Side-chain preferences of a minibinder against a Streptomyces NTF2 family protein

A loop proline stood out in the binding site of the target, a nuclear transport factor 2 family protein from Streptomyces, because the tail of a 64-residue minibinder both packed on it and hydrogen-bonded to its backbone. None of the binders was made or assayed; all structures and binding effects were predicted.

Target sequence: MTGHATGERLGTGLTDPAVLYTQVQQFYAHQIALLDDLRAEEFAATFTVAGIFTPSPATPPLHGRAAIAAALRAAHERKFGTEPVRRRHWFTMLRVDSGPAGTLRTRCSTLVAVTRPWDPNPVIGPSAVVEDVLVHGDDGTLFTLERRVTPDHLSF

Starting binder sequence: MNYDNLDKYSDEELEEYAEIQYEINKKVGDPEEMKELREKLAKAKSPKERLEILLSFADRYSLF

The predicted pose of the binder on its target:
Amino acid sequence: MTGHATGERLGTGLTDPAVLYTQVQQFYAHQIALLDDLRAEEFAATFTVAGIFTPSPATPPLHGRAAIAAALRAAHERKFGTEPVRRRHWFTMLRVDSGPAGTLRTRCSTLVAVTRPWDPNPVIGPSAVVEDVLVHGDDGTLFTLERRVTPDHLSF
Amino acid sequence: MNYDNLDKYSDEELEEYAEIQYEINKKVGDPEEMKELREKLAKAKSPKERLEILLSFADRYSLF
Repeated sequence: MTGHATGERLGTGLTDPAVLYTQVQQFYAHQIALLDDLRAEEFAATFTVAGIFTPSPATPPLHGRAAIAAALRAAHERKFGTEPVRRRHWFTMLRVDSGPAGTLRTRCSTLVAVTRPWDPNPVIGPSAVVEDVLVHGDDGTLFTLERRVTPDHLSF
Repeated sequence: MNYDNLDKYSDEELEEYAEIQYEINKKVGDPEEMKELREKLAKAKSPKERLEILLSFADRYSLF
């Protein structure tokens, strides 16, 4: 992001790149907490109604909130069943760029830690790059329009 | 596709989804993983079970 004109005056006119960066950070803090807590419907509601989530190259794209919520629950069940685990997604090294039609394009380096009871040492899953297209809703809140995940071991 | 309840889909639909998913797994899986996958698929008794096995392998790398 290069330095553009100063931020919002009234309504949704010009927005300072530093303000956008902070807004995106806050959005991910909220969204990822929902994901880690398996609040599947609330997590899916942070996507647009027609949002698309591709959780890996090995997975067909998930279209819409119902599909995203269902896939999250099903994937957790397949992977862990009823096993007590704590997942912690770390979205780091955030980059925010402008996209077409007022969208934001973001990129994060990500890790997921899985912690089990009585073992302080988490197991770290594959590292990945997450690339999102974000949009503003009518009230200026952010939603994910598209998320694409590329695990590092599958991107050589 | 609604991954929450595969029972709402016909065997024909599940077979179609499984075929699509297999080609995706094949494209991204290394030879050892694909050997393991094919061994498990050989033991599957239904299109639903095949799709569940395929999704489990895909889960290894998905960010959920």

That proline, target Pro55, shared a backbone hydrogen bond with binder Leu63, whose side chain lay against target His89, Phe91, Val112 and Val149. Binder Phe64 sat among target Phe53, Pro55, Leu62, Ala71, Leu72 and Ala75. The binder's first helix ran along the target loop from Pro57 to Pro60, while its N-terminal loop and third helix formed salt bridges to target Arg73 and Arg78, respectively. This design served as the current lead at the outset.

Glutamine in place of Leu63, with leucine in place of Phe64, was predicted to be tolerated, leaving the current lead unchanged. Gln63 kept the backbone bond to target Pro55 and traded most of its packing for a hydrogen bond to target Thr110. Leu64 retained the ring's partners except target Leu62. New polar contacts may have offset the lost nonpolar surface.

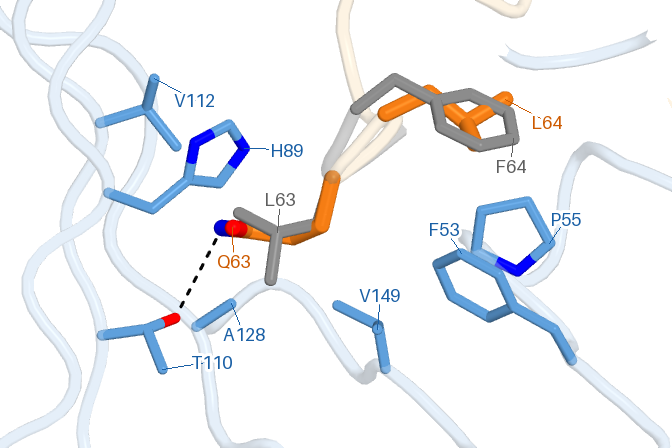
Glutamine in place of Leu63 and leucine in place of Phe64 near target Phe53, Pro55 and Thr110, with old side chains gray, new ones orange and target residues blue. In every panel, a dashed line is a polar contact in that particular model; a bond that most other predictions lack is treated as absent in the text.

Tyrosine in place of Ser62 was predicted to be severely damaging. This serine in the binder's tail had only grazed target Pro55, Ser56 and Lys79, and the mutant could not be placed reliably. A large ring may not fit where the tail enters the site.

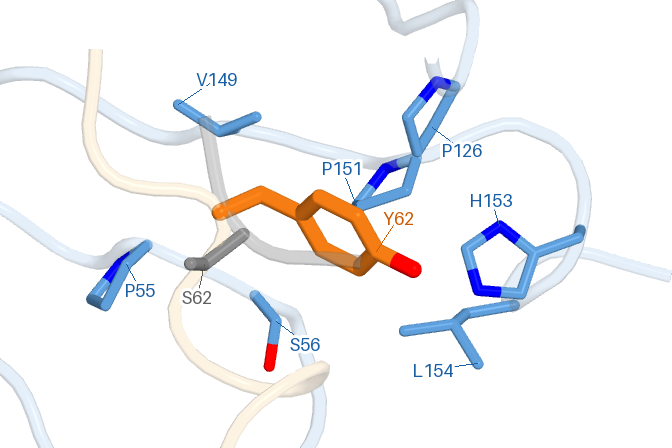
Tyrosine in place of Ser62, with target Pro55, Ser56 and Pro151.

Leucine in place of Tyr3 and isoleucine in place of Phe64 together made no appreciable predicted difference. In the N-terminal loop, Leu3 gave up packing on target Leu62 and Ala71. Ile64 lost target Leu62 and Ala75 but held Phe53, Pro55, Ala71 and Leu72, suggesting that neither aromatic ring was essential.

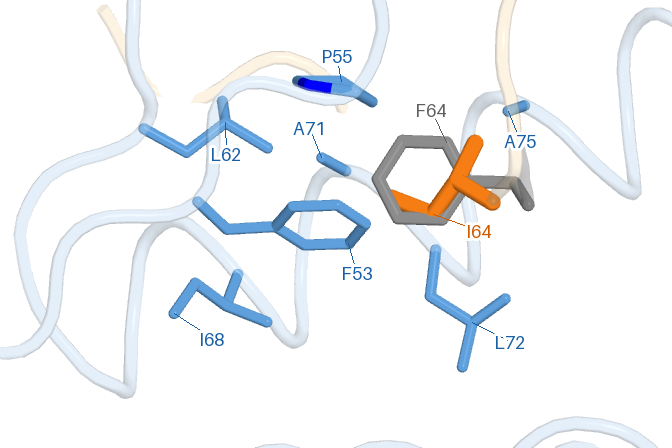
Isoleucine in place of Phe64, with target Phe53, Pro55 and Leu72.

Valine in place of Ile24, in the first helix, was predicted to be neutral. The shorter side chain still touched target Ala58 but no longer reached target Pro60, a loss that apparently cost little.

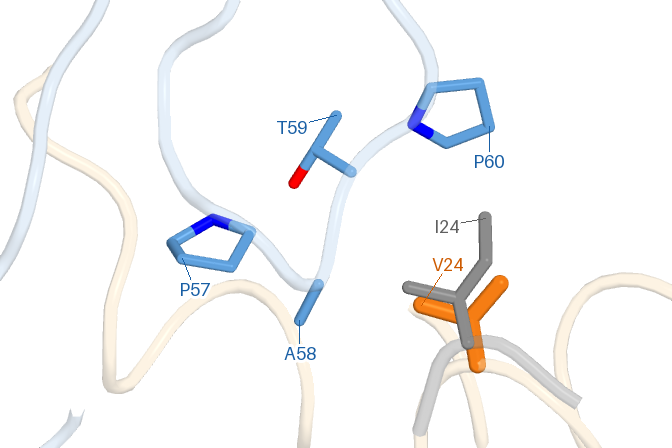
Valine in place of Ile24, beside target Ala58 and Pro60.

For tyrosine in place of Leu55 with glutamate in place of Arg60, the prediction was strongly damaging. In the third helix, Leu55 had rested on target Arg78, and Arg60 had just brushed target Pro126. No dependable complex emerged, so added bulk and charge reversal both remained possible causes.

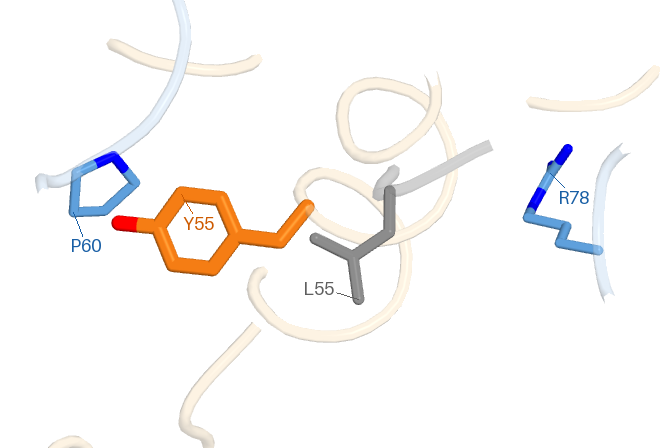
Tyrosine in place of Leu55, with target Pro60 and Arg78.

A mutant carrying tyrosine in place of Val28 and phenylalanine in place of Tyr61 was predicted to be damaging. Val28 had packed against target Pro57 and Ala58, and Tyr61 against target His153 and Leu154. The new binding mode was uncertain; either crowding by the new ring or removal of the old hydroxyl could have contributed.

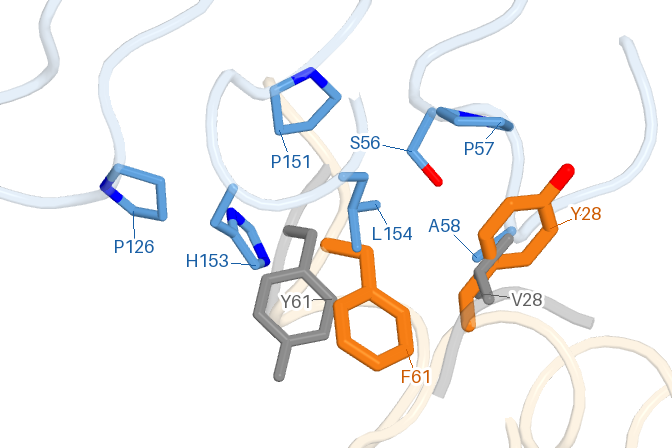
Tyrosine in place of Val28 and phenylalanine in place of Tyr61, with target Pro57, Ala58, His153 and Leu154.

Tryptophan in place of Tyr3, combined with leucine in place of binder Ala58, had a damaging predicted effect. Tyr3 had covered target Leu62 and Ala71, while the binder's alanine had met the target's own Ala58. Both mutations enlarged side chains already in contact, but without a trustworthy model, crowding was only a conjecture.

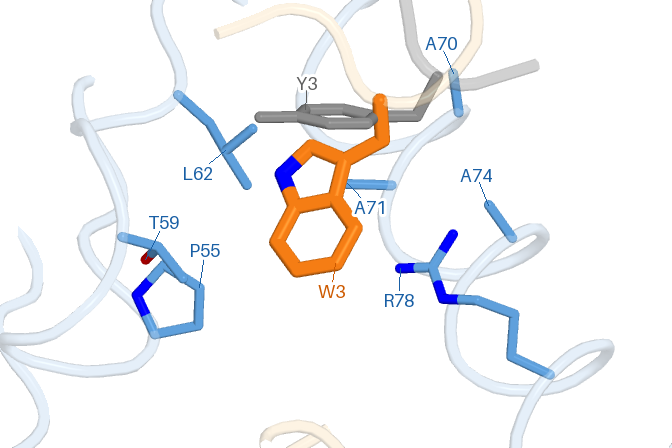
Tryptophan in place of Tyr3, near target Leu62, Ala70 and Ala71.

Tyrosine in place of Phe64 was predicted to be tolerated. The ring stayed against target Pro55, Ala71, Leu72 and Ala75 but left Phe53 and Leu62. Its backbone gained a hydrogen bond to target His89, and binder Ser62 gained one to target Ser56, perhaps compensating.

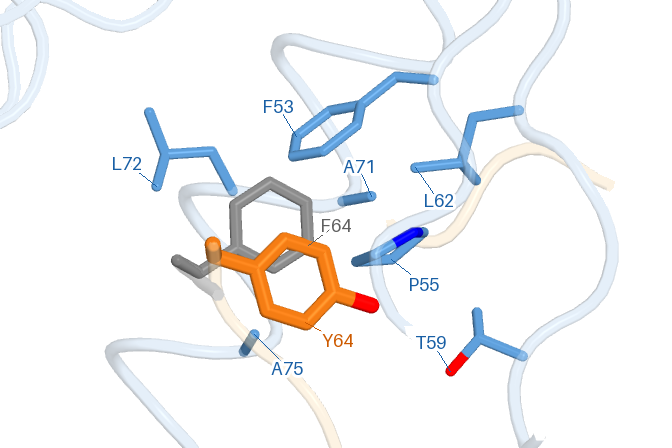
Tyrosine in place of Phe64, among target Phe53, Pro55, Leu72 and Ala75.

Glutamate in place of Asp4 and methionine in place of Ile24 were together predicted to be highly advantageous, and this mutant became the current lead. Glu4 preserved the salt bridge to target Arg73 and the contact with target Ala70, and its longer chain now also packed on the arginine. Met24 added target Thr59 to the Ala58 and Pro60 that isoleucine had touched. Longer, flexible side chains plausibly followed these surfaces more closely, although neither mutation was examined alone.

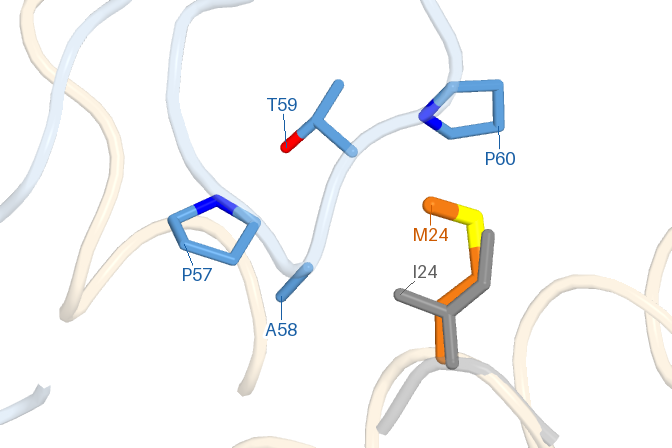
Methionine in place of Ile24, with target Ala58, Thr59 and Pro60.

On that background, glutamine in place of Tyr3 with tyrosine in place of Arg60 was predicted to be very damaging. No credible arrangement was found for the complex. Glutamine may suit the nonpolar target Leu62 and Ala71 poorly, but leucine had shed those contacts in a tolerated mutant, so replacing the binder's arginine was also suspect.

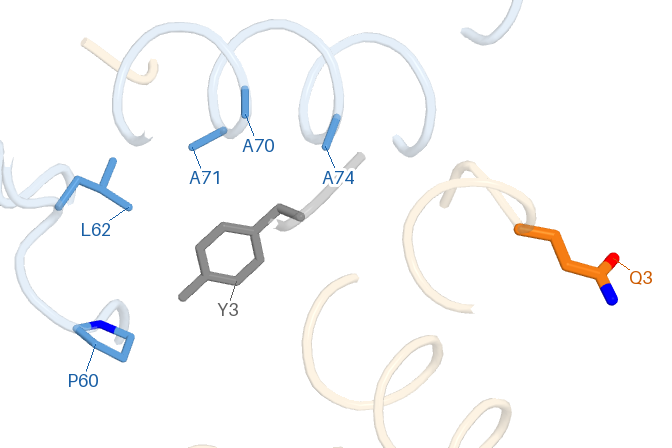
Glutamine in place of Tyr3, laid onto the earlier design's pose near target Leu62 and Ala71.

Histidine in place of Asp59, paired with phenylalanine in place of Leu63, was severely damaging in the prediction. Asp59, in the third helix, had formed the salt bridge to target Arg78 and leaned on target Lys79. Histidine removed the negative charge, and phenylalanine may have been too large for leucine's place against the target's strands. The mutant's position was too uncertain to distinguish these explanations.

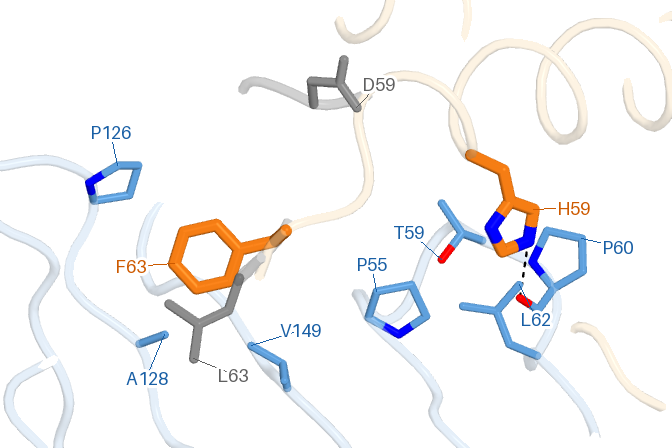
Histidine in place of Asp59 and phenylalanine in place of Leu63, with target Pro55, Pro60, Ala128 and Val149.

Threonine in place of Phe64 left predicted binding about level. The small polar side chain kept target Phe53, Pro55 and Leu72, lost Leu62, Ala71 and Ala75, and hydrogen-bonded to target Lys79. That bond may have helped offset the reduced packing, which extended to binder Tyr61 and Leu63.

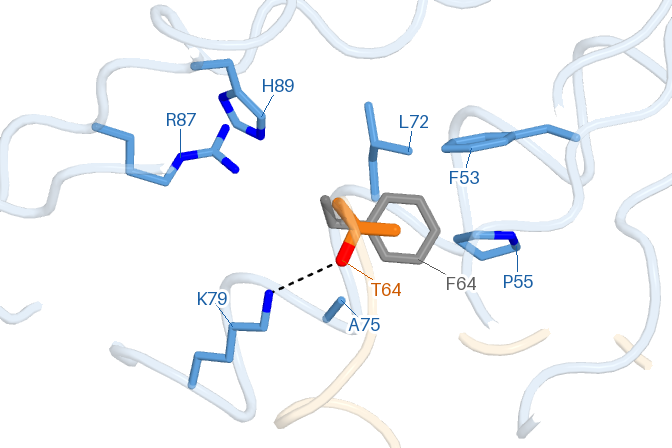
Threonine in place of Phe64, with target Phe53, Pro55 and Lys79.

Isoleucine in place of Leu63 was predicted to be tolerated and was not retained. It still packed on target Val112 and Val149, though no longer on His89 or Phe91, and its backbone hydrogen bond moved from target Pro55 to His89. The valines seemed to accept either aliphatic shape.

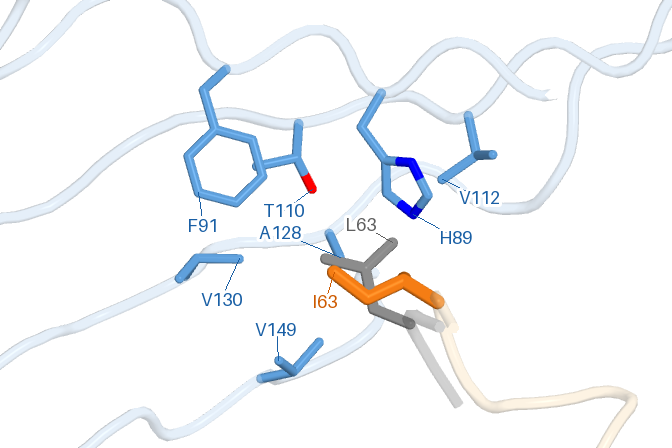
Isoleucine in place of Leu63, with target His89, Phe91, Val112 and Val149.

With phenylalanine in place of Tyr3, the prediction was essentially unchanged. The ring covered target Leu62 and Ala71 as before, implying that the hydroxyl added little on this nonpolar patch.

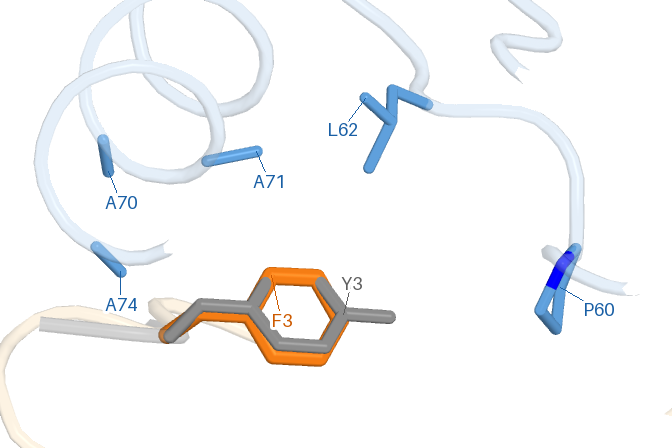
Phenylalanine in place of Tyr3, beside target Leu62 and Ala71.

Asparagine in place of Ser62, together with isoleucine in place of Leu63, was predicted to be advantageous, and both entered the current lead. Asn62 packed on target Pro55, as serine had in the preceding lead, and added a hydrogen bond to target Lys79. Ile63 made the same contacts as when it was neutral alone. The gain therefore probably came from the asparagine, at least alongside isoleucine, its amide reaching the lysine without the bulk of tyrosine.

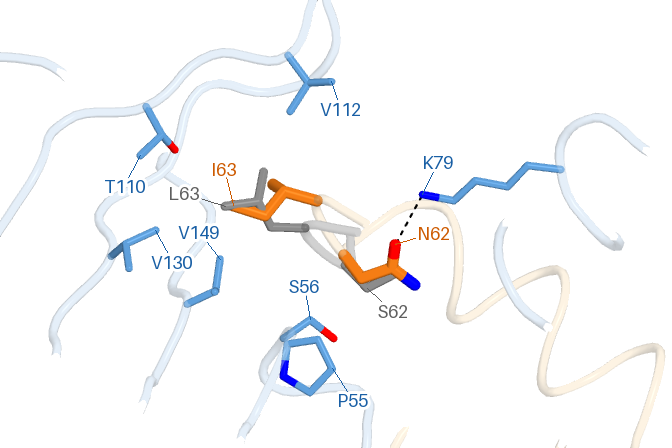
Asparagine in place of Ser62 and isoleucine in place of Leu63, with target Pro55, Lys79, Val112 and Val149.

Leucine in place of Phe64, now as a single mutation, was predicted to be neutral. It lost target Leu72, kept Phe53, Pro55, Ala71 and Ala75, and gained a backbone hydrogen bond to target Arg87. A smaller nonpolar group appeared sufficient, but phenylalanine stayed in the current lead.

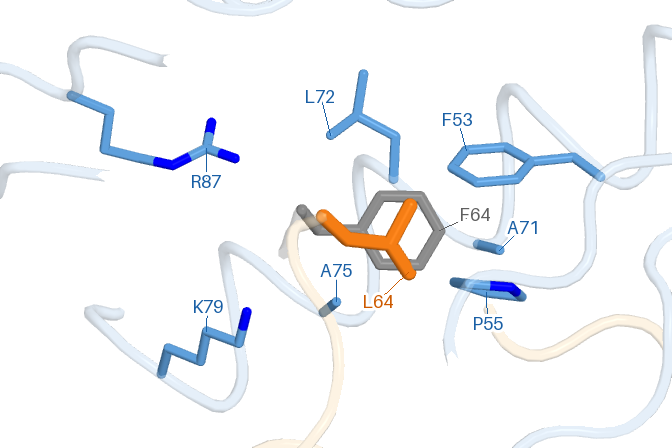
Leucine in place of Phe64, with target Phe53, Leu72 and Arg87.

Isoleucine in place of Gln21 gave an advantageous prediction and was carried forward. Glutamine had hydrogen-bonded to the backbone of target Ala58, whereas isoleucine packed on target Pro60. Along the same helix, binder Tyr17 also met Pro60, binder Asn25 took over the bond to Ala58, and binder Val28 left target Pro57 and Ala58. The benefit plausibly arose from covering the proline ring while keeping the loop's backbone satisfied.

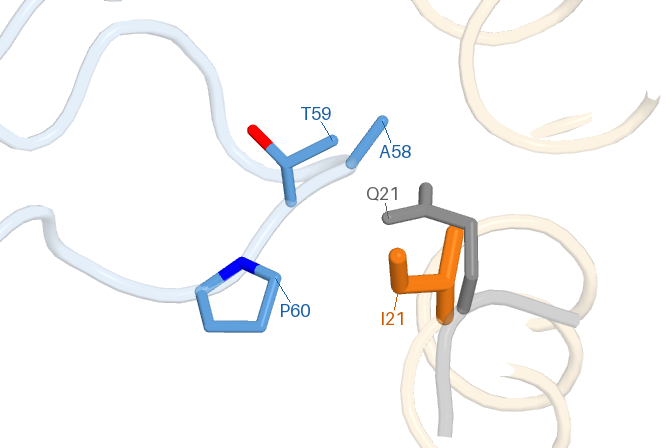
Isoleucine in place of Gln21, with target Ala58, Thr59 and Pro60.

Aspartate in place of Asn2 with leucine in place of Phe64 was predicted to be damaging. Binder residue 2 only skimmed target Ala70 in either form. Leu64 lost target Ala71 and Leu72 while its backbone bonded to target Arg87. Since this leucine had been tolerated on earlier leads, the contacts did not clearly explain the decline.

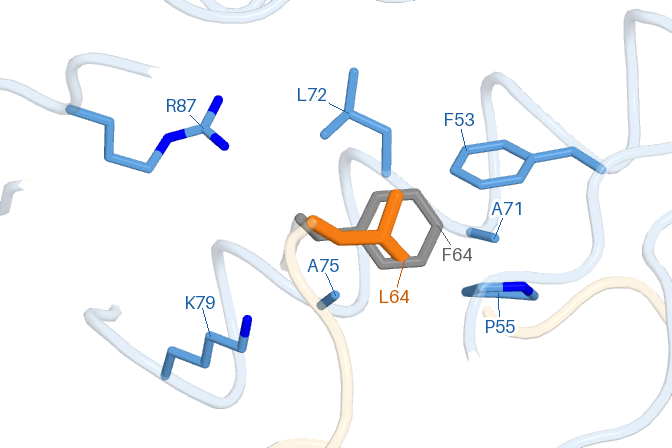
Leucine in place of Phe64, with target Pro55, Ala71 and Leu72.

Arginine in place of Leu55 was predicted to be strongly damaging. Leucine had lain against target Arg78, and the mutant yielded no convincing complex. A positive charge there would be expected to repel that arginine and might compete for binder Asp59. Loss of leucine's fit could also account for the earlier mutant with tyrosine here.

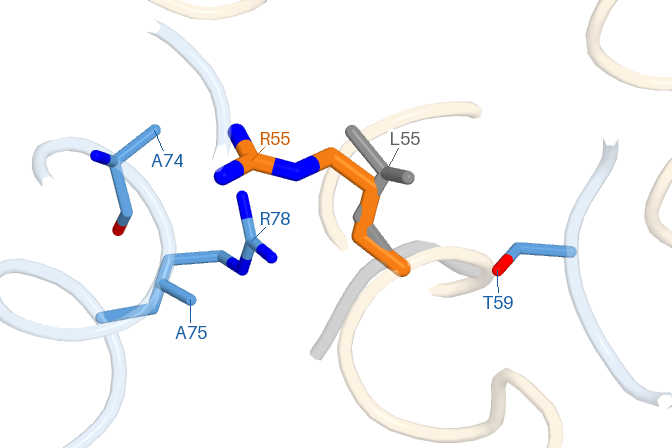
Arginine in place of Leu55, laid onto the earlier design's pose near target Ala75 and Arg78.

The best design overall carried Glu4, Ile21, Met24, Asn62 and Ile63. It was predicted to be far better than the starting binder, and its interface was modelled with confidence.

Final binder sequence: MNYENLDKYSDEELEEYAEIIYEMNKKVGDPEEMKELREKLAKAKSPKERLEILLSFADRYNIF

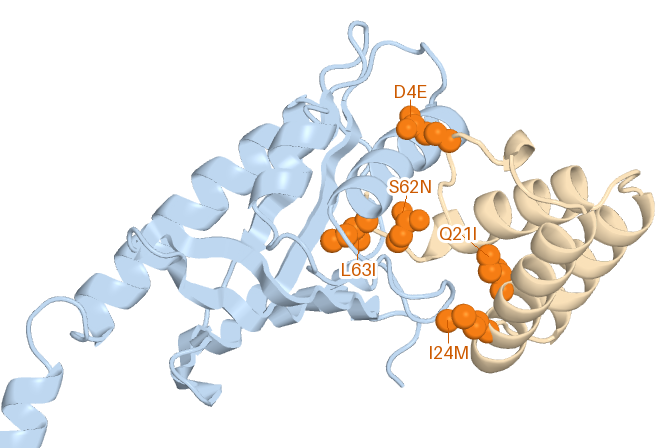
The whole final complex, with the target pale blue, the binder pale orange and side chains that differ from the start as orange spheres.

Taken together, the predictions favored nonpolar cover for the target loop from Ala58 to Pro60, supplied by binder Tyr17, Ile21 and Met24, with Asn25 bonding to the loop's backbone. The favored design set acidic side chains against the target's helical arginines, Glu4 at Arg73 and Asp59 at Arg78, with binder Leu55 also on Arg78 and binder Tyr61 on target His153 and Leu154. The benefits of Glu4 and Met24 were established only as a pair. In the binder's tail, the predictions favored a compact polar residue at position 62 to reach target Lys79, alongside an aliphatic one at 63 against target Val112 and Val149. Binder position 64 accepted aromatic and aliphatic residues and threonine, all touching target Pro55, and position 3 did not need its hydroxyl.

The predictions argued most directly against tyrosine at binder position 62 and arginine at 55. Larger side chains at binder positions 3, 28, 55, 58 and 63, and replacement of Asn2, Asp59, Arg60 or Tyr61, called for caution, although that evidence came only from paired mutations.